# Tuning a nanobody against a TetR-family regulator

The target is a putative TetR-family transcriptional regulator from Paenibacillaceae.

Target sequence: MTLKSRELMIEGAVKLLGQRGVHAASFTEIMKATGAPRGSIYHHFPEGKDQLVKEAVELAGKRAISFLNTLEGQPAEIVAEKFISLWRMLLSHSNFEMGCSVLAVTVESDSSDLLEQAAAVFQQWSDHLTALLNAGGLDLAKAKGLANVIIASCEGAVAISRAQKSFDTFDMVAEQLLIMIKSVSNPHQETK

Starting nanobody, numbered sequentially: QVQLVESGGGLVQAGGSLRLSCVVSGSISDLALMGWYRQAPGKQRELVAAIIDESNINYVDSVKGRFTISKDNAKKTVYLQMNSLKPEDTADYFCNLQGLLFGGEEVWGQGTQVTVSS

Modelled complex:
Amino acid sequence: MTLKSRELMIEGAVKLLGQRGVHAASFTEIMKATGAPRGSIYHHFPEGKDQLVKEAVELAGKRAISFLNTLEGQPAEIVAEKFISLWRMLLSHSNFEMGCSVLAVTVESDSSDLLEQAAAVFQQWSDHLTALLNAGGLDLAKAKGLANVIIASCEGAVAISRAQKSFDTFDMVAEQLLIMIKSVSNPHQETK
Amino acid sequence: QVQLVESGGGLVQAGGSLRLSCVVSGSISDLALMGWYRQAPGKQRELVAAIIDESNINYVDSVKGRFTISKDNAKKTVYLQMNSLKPEDTADYFCNLQGLLFGGEEVWGQGTQVTVSS
Repeated sequence: MTLKSRELMIEGAVKLLGQRGVHAASFTEIMKATGAPRGSIYHHFPEGKDQLVKEAVELAGKRAISFLNTLEGQPAEIVAEKFISLWRMLLSHSNFEMGCSVLAVTVESDSSDLLEQAAAVFQQWSDHLTALLNAGGLDLAKAKGLANVIIASCEGAVAISRAQKSFDTFDMVAEQLLIMIKSVSNPHQETK
Repeated sequence: QVQLVESGGGLVQAGGSLRLSCVVSGSISDLALMGWYRQAPGKQRELVAAIIDESNINYVDSVKGRFTISKDNAKKTVYLQMNSLKPEDTADYFCNLQGLLFGGEEVWGQGTQVTVSS
């Protein structure tokens, strides 16, 4: 068994978490999705499902950071626009069948370890987006506030839009977020 | 397993053009972020351009207006068209692929050398 096999199981868990939630991300469902034999799963994840789910949350978190890294040096408005578009792509690519895997853990799990991992991911997203918005022209305090508003709003917009199977709500939320960042960047052009 | 193979590098005079190609082998099971990076001797590797699709493209400021990244999904190939080349563009150029939504290993190509003579 190789590192490729272990990574495929983690990728399968990220997908299952986003599609069906924490309770559906079992070893049985991972074996069905990946073709991995049962012995291989227990070999790679001897602490069980929670270990697999924790590592899946970590991986999903790192993917958003990797995308944000490509936006370094951009104006704050462009950073926000591109970050919001990533969330829209989650819905469009999955035909509304995927939510955020990190949010799934946050909402559904009563494991303190899983909740701590989800909290760490949200903090990493907040810190990184704050840094990009600040470098893109916003003062630090406004960048931090907006980063958290954008993350929370995108999470909610994805969840609602998944249920509605429509971009209508997502696009309305995205429009308001972009208005908000323009207002903060240029106070003389504030809108409500 | 996913592998990336770059081609199209070489020696070119300042003001000239080159087109780099990055062919993806293997199956891509996730929405992918693909990019071109470069590393000049003694310097750190830096992003040049990144693409997810036609609506999600980013360039480093020093190449905007001169370089164009594009993608041919049928050929599983990412291109970097480099126009108006400058000696400062001399570097090893590397293709990169990362999964965006579900994960996946970051994959690097072996690189292709671009040398721009004055």

All structures and outcomes here are computed rather than measured.

## The CDR loops at the target's helices

Step 1 makes D30K+G103R+G104R in the nanobody. D30 in CDR1 grazes target H93. In CDR3, G103 brushes target E11, L59 and R63, and G104 has backbone hydrogen bonds with E11 and R63. Per the prediction, the trio appears to compromise binding severely. No reliable pose emerges; two arginines may be too bulky to replace closely fitted glycines.

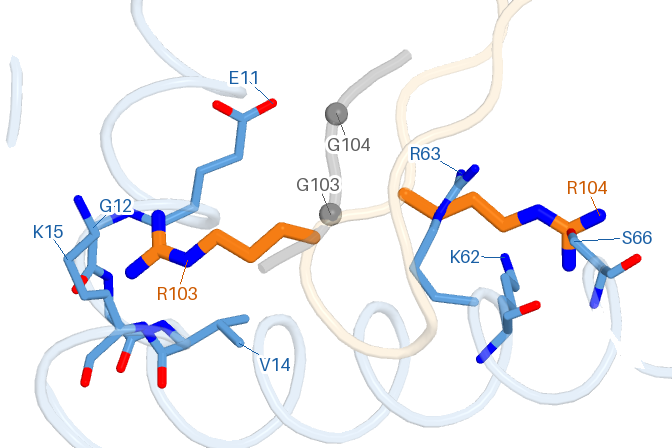
G103R and G104R overlaid on the earlier pose near target E11 and R63, with old side chains gray, new ones orange and target residues blue. In every panel, a dashed line is a polar contact in that particular model; some don't hold up in repeat predictions, and the text doesn't count them.

Step 2 pairs N56M+G103A. N56 in CDR2 hydrogen-bonds to target S85 and rests against M89. If the pair is introduced, the predicted verdict is strong impairment. M56 meets target F67, K82 and M89, but the pose shifts and the nanobody's L33 leaves target T70. Either mutation could be responsible.

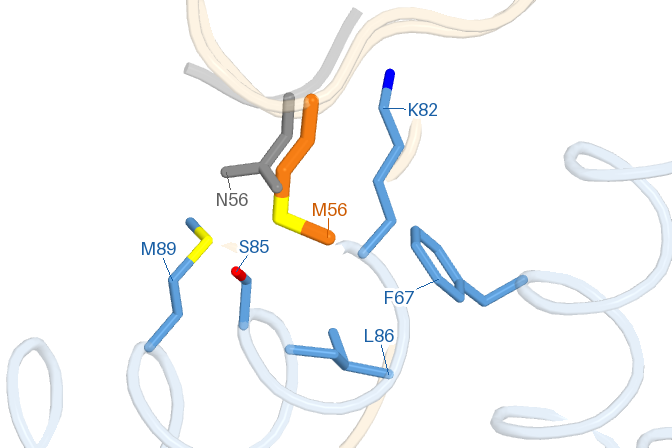
N56M among target F67, K82, S85 and M89.

Step 3 tries S55I+L101T. S55 just reaches target K82, while L101 lies against target L90 and H93. The variant looks like a far worse predicted binder than the running best. Its placement is uncertain, though the shorter, polar threonine plausibly gives up hydrophobic contact.

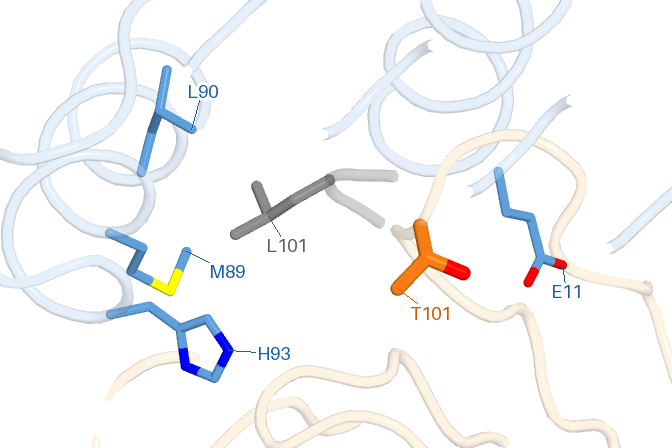
L101T overlaid on the earlier pose beside target L90 and H93.

Step 4 isolates G103A, at the glycine skimming target E11, L59 and R63. In the model, it appears to weaken binding greatly. The pose shifts again, separating the nanobody's L101 from target L90 and H93. This version of CDR3 apparently cannot take an extra methyl group without moving.

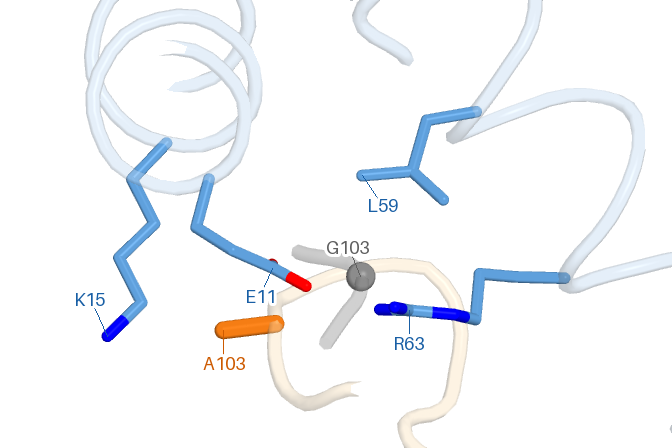
G103A near target E11, K15, L59 and R63.

Step 5, still from the starting design, combines S55R+Q98I+F102Y. S55 grazes target K82, Q98 hydrogen-bonds to target R63 and S66, and F102 covers target V14, K15 and M98. With these introduced, the computed verdict is a large improvement, and all three are carried forward.

R55 gains a backbone hydrogen bond with target K82, I98 leans on target R63, and Y102 contacts target E11, K15 and M98. Isoleucine may suit the hydrocarbon stem of arginine, and tyrosine a partly charged surface, but their contributions cannot be separated.

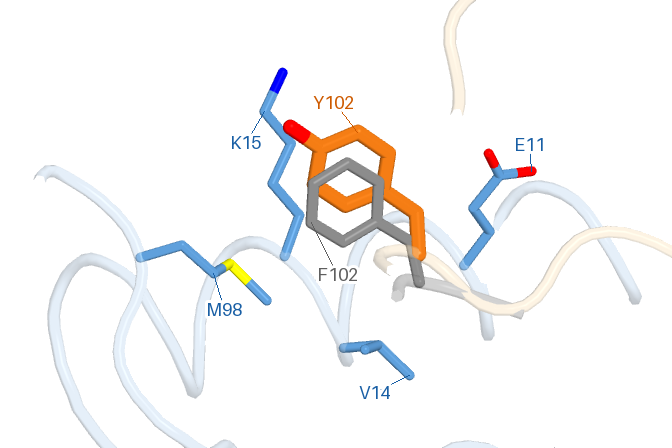
F102Y beside target E11, V14, K15 and M98.

Step 6 makes N56M+G99P. N56 still touches target S85 and M89, and G99 has a backbone hydrogen bond with target R63. The variant looks like a better binder in the model and becomes the running best.

M56 spreads across target F67, K82, S85 and M89, while the nanobody's N58 gains hydrogen bonds to target T70 and K82. P99 keeps the backbone bond. Methionine probably suits this partly hydrophobic patch, and proline may stiffen CDR3, though neither is tested alone.

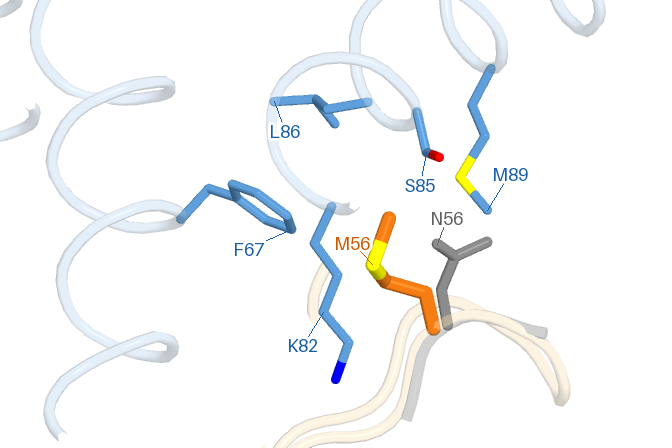
N56M with target F67, K82, S85, L86 and M89.

## The middle of CDR3

Step 7 tests L100D, at a leucine in light contact with target R63, L86 and L90. Per the prediction, it appears to damage binding badly. D100 forms a salt bridge with target K15 but also approaches target E11. Repulsion and the cost of stripping water from a charge may outweigh the bridge.

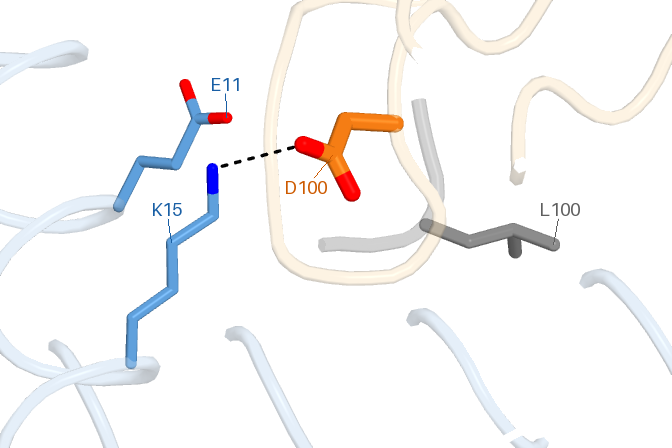
L100D near target E11 and K15, with the old binder overlaid on the new pose.

Step 8 returns to G103A, where the glycine now has a backbone hydrogen bond with target R63. If alanine is introduced here, the expected verdict is improvement, and it joins the running best. A103 nestles against the hydrophobic target residues V14 and L59. Since the same mutation fares badly in step 4, the intervening changes have probably repositioned the loop so that the methyl fits. A rejected mutation can deserve another try once its neighbors change.

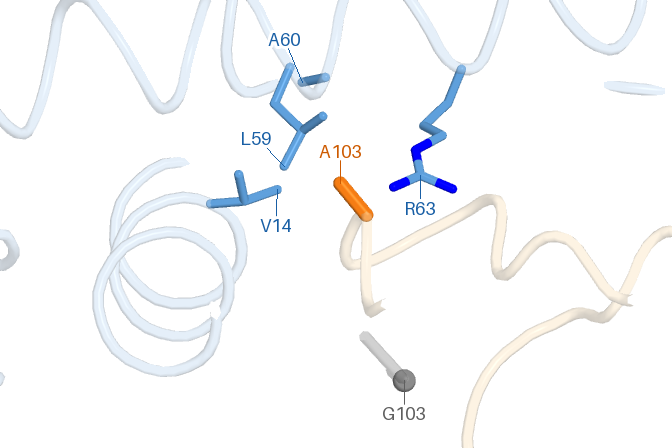
G103A near target V14, L59 and R63, with the old binder overlaid on the new pose.

## CDR1 and the surface around target H93

Step 9 introduces S29G+D30S. S29 has a backbone hydrogen bond with target H93, and D30 sits near the similarly charged target E11. The variant looks like a much weaker predicted binder than the running best. S30 takes over the bond, but G29 makes no lasting contact and the nanobody's L31 loses its own bond with H93. Glycine may loosen the loop enough to outweigh any relief from repulsion.

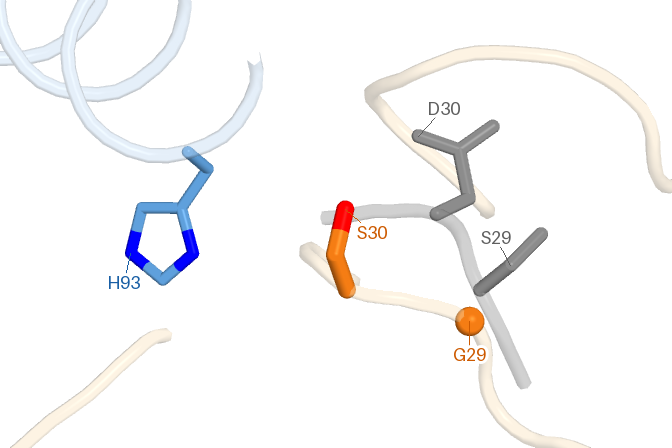
S29G and D30S beside target H93.

Step 10 makes L31P+Y102I. L31 lies against target M89, L90 and H93, and Y102 against target K15 and M98. By computation, the pair appears to compromise binding heavily. I102 keeps both partners, whereas P31 loses target L90 and the backbone bond with H93. Proline's constrained backbone and missing amide hydrogen could explain this, although losing the aromatic ring may also matter.

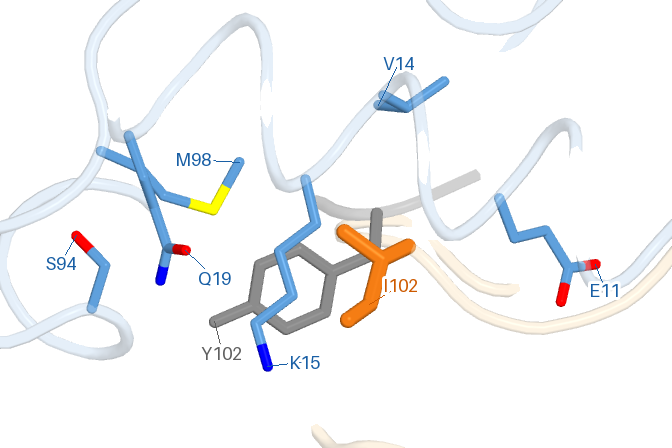
Y102I near target K15, Q19 and M98.

Step 11 tries L31Y alone, on that same patch of target M89, L90 and H93. With tyrosine introduced, the modelled verdict is severe impairment. Like proline, it retains M89 and H93 but loses L90 and the backbone bond, suggesting that leucine's shape is what fits.

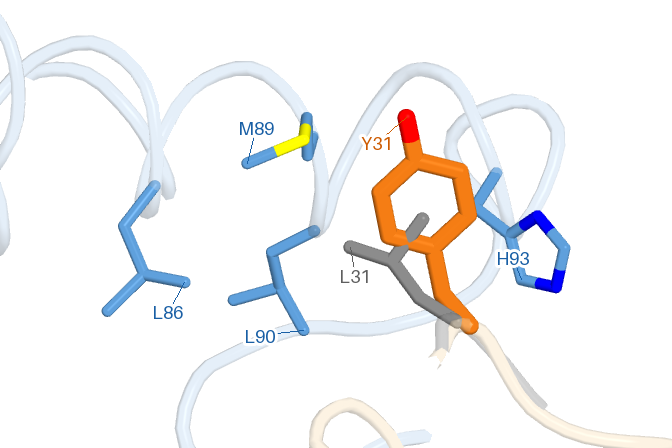
L31Y among target L86, M89, L90 and H93.

## CDR2, CDR3 and the target's charged side chains

Step 12 pairs I57D+G104Y, at residues with backbone hydrogen bonds to target K82 and R63, respectively. The variant looks far worse than the running best in predicted binding. Both bonds survive, and Y104 adds contacts with target E7, I10, E11 and L59, so the contacts do not readily explain the drop.

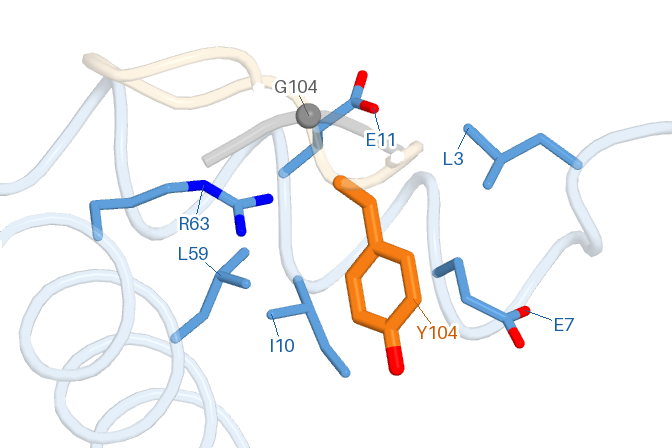
G104Y beside target E7, I10, E11, L59 and R63.

Step 13 tests A103E, replacing the alanine against target V14 and L59. Per the model, it appears to reduce binding. E103 forms a salt bridge with target K15, but leaves the hydrophobic pair and presses against target E11. As in step 7, an acid seems unable to reach that lysine without meeting its acidic neighbor.

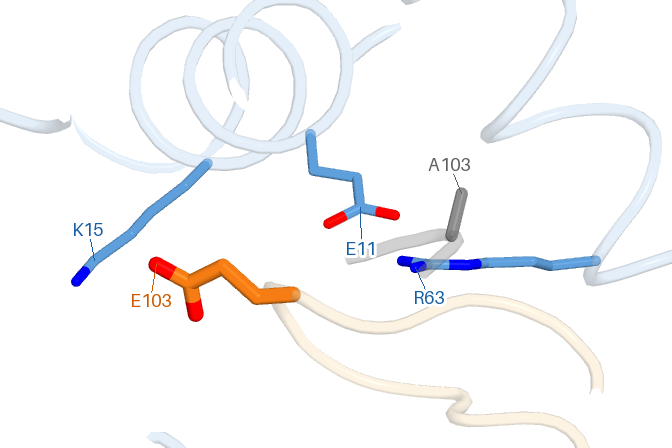
A103E near target E11, K15 and R63, with the old binder overlaid on the new pose.

Step 14 makes Y102M+E105L. Y102 touches target K15 and M98, and E105 sits near another acid, target E7. If both are introduced, the predicted verdict is a large impairment. L105 rests against E7, removing the like-charge pairing, but M102 loses target M98. As in step 10, the missing ring is a possible cause, though not an isolated one.

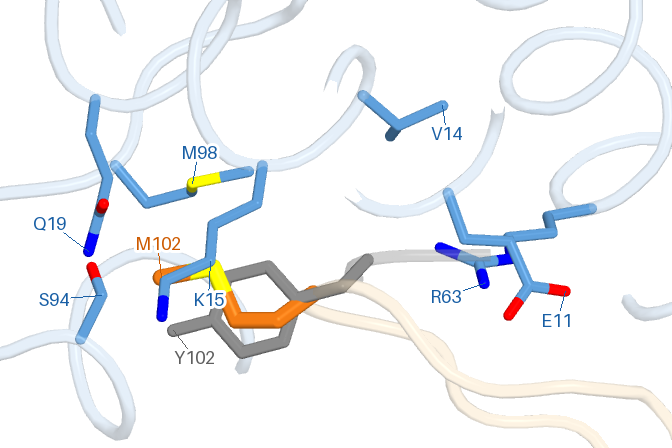
Y102M near target K15, R63 and M98.

## CDR3 beside target L90

Step 15 tries L101Y, at a leucine contacting target L90, S94 and M98. The variant looks like a worse predicted binder than the running best. Y101 keeps those partners and adds target H93, while the nanobody's L31 loses its backbone bond there. The larger ring may crowd CDR1.

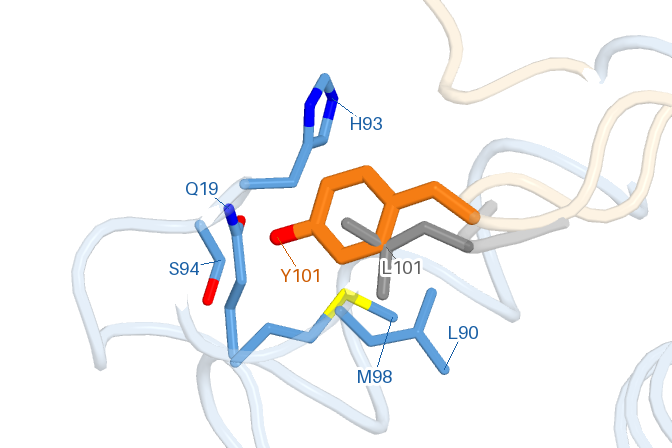
L101Y among target L90, H93, S94 and M98.

## The whole interface

The overall best design carries S55R+N56M+Q98I+G99P+F102Y+G103A and is predicted to bind far better than the start.

Final sequence: QVQLVESGGGLVQAGGSLRLSCVVSGSISDLALMGWYRQAPGKQRELVAAIIDERMINYVDSVKGRFTISKDNAKKTVYLQMNSLKPEDTADYFCNLIPLLYAGEEVWGQGTQVTVSS

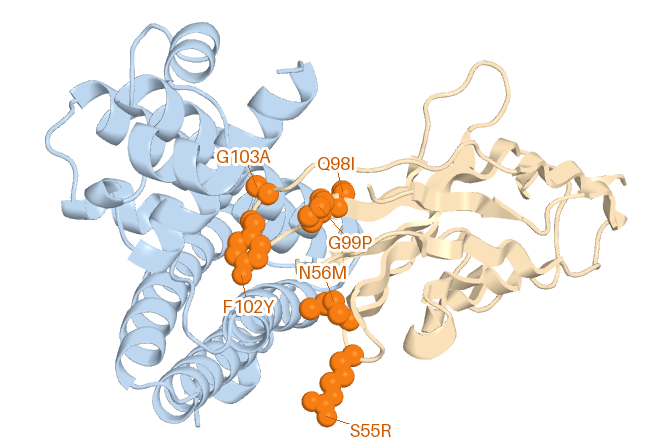
The final complex, with the target pale blue, the nanobody pale orange and the mutated side chains as orange spheres.

The predictions favor fitted hydrophobic side chains: leucines at nanobody positions 31 and 101 around target L90, and a small alanine at 103 against target V14 and L59, but only alongside the other retained mutations. As parts of groups, they favor methionine at 56 by target F67 and M89, isoleucine at 98 along target R63, proline at 99, and tyrosine at 102 by target K15 and M98. They also favor preserving CDR1's backbone bonds with target H93.

The predictions disfavor acids at nanobody positions 100 and 103 near target E11, even with a salt bridge on offer, and tyrosine at 31 or 101. With less certainty, they argue against removing the ring at 102 or replacing the glycine at 104 with a bulky residue.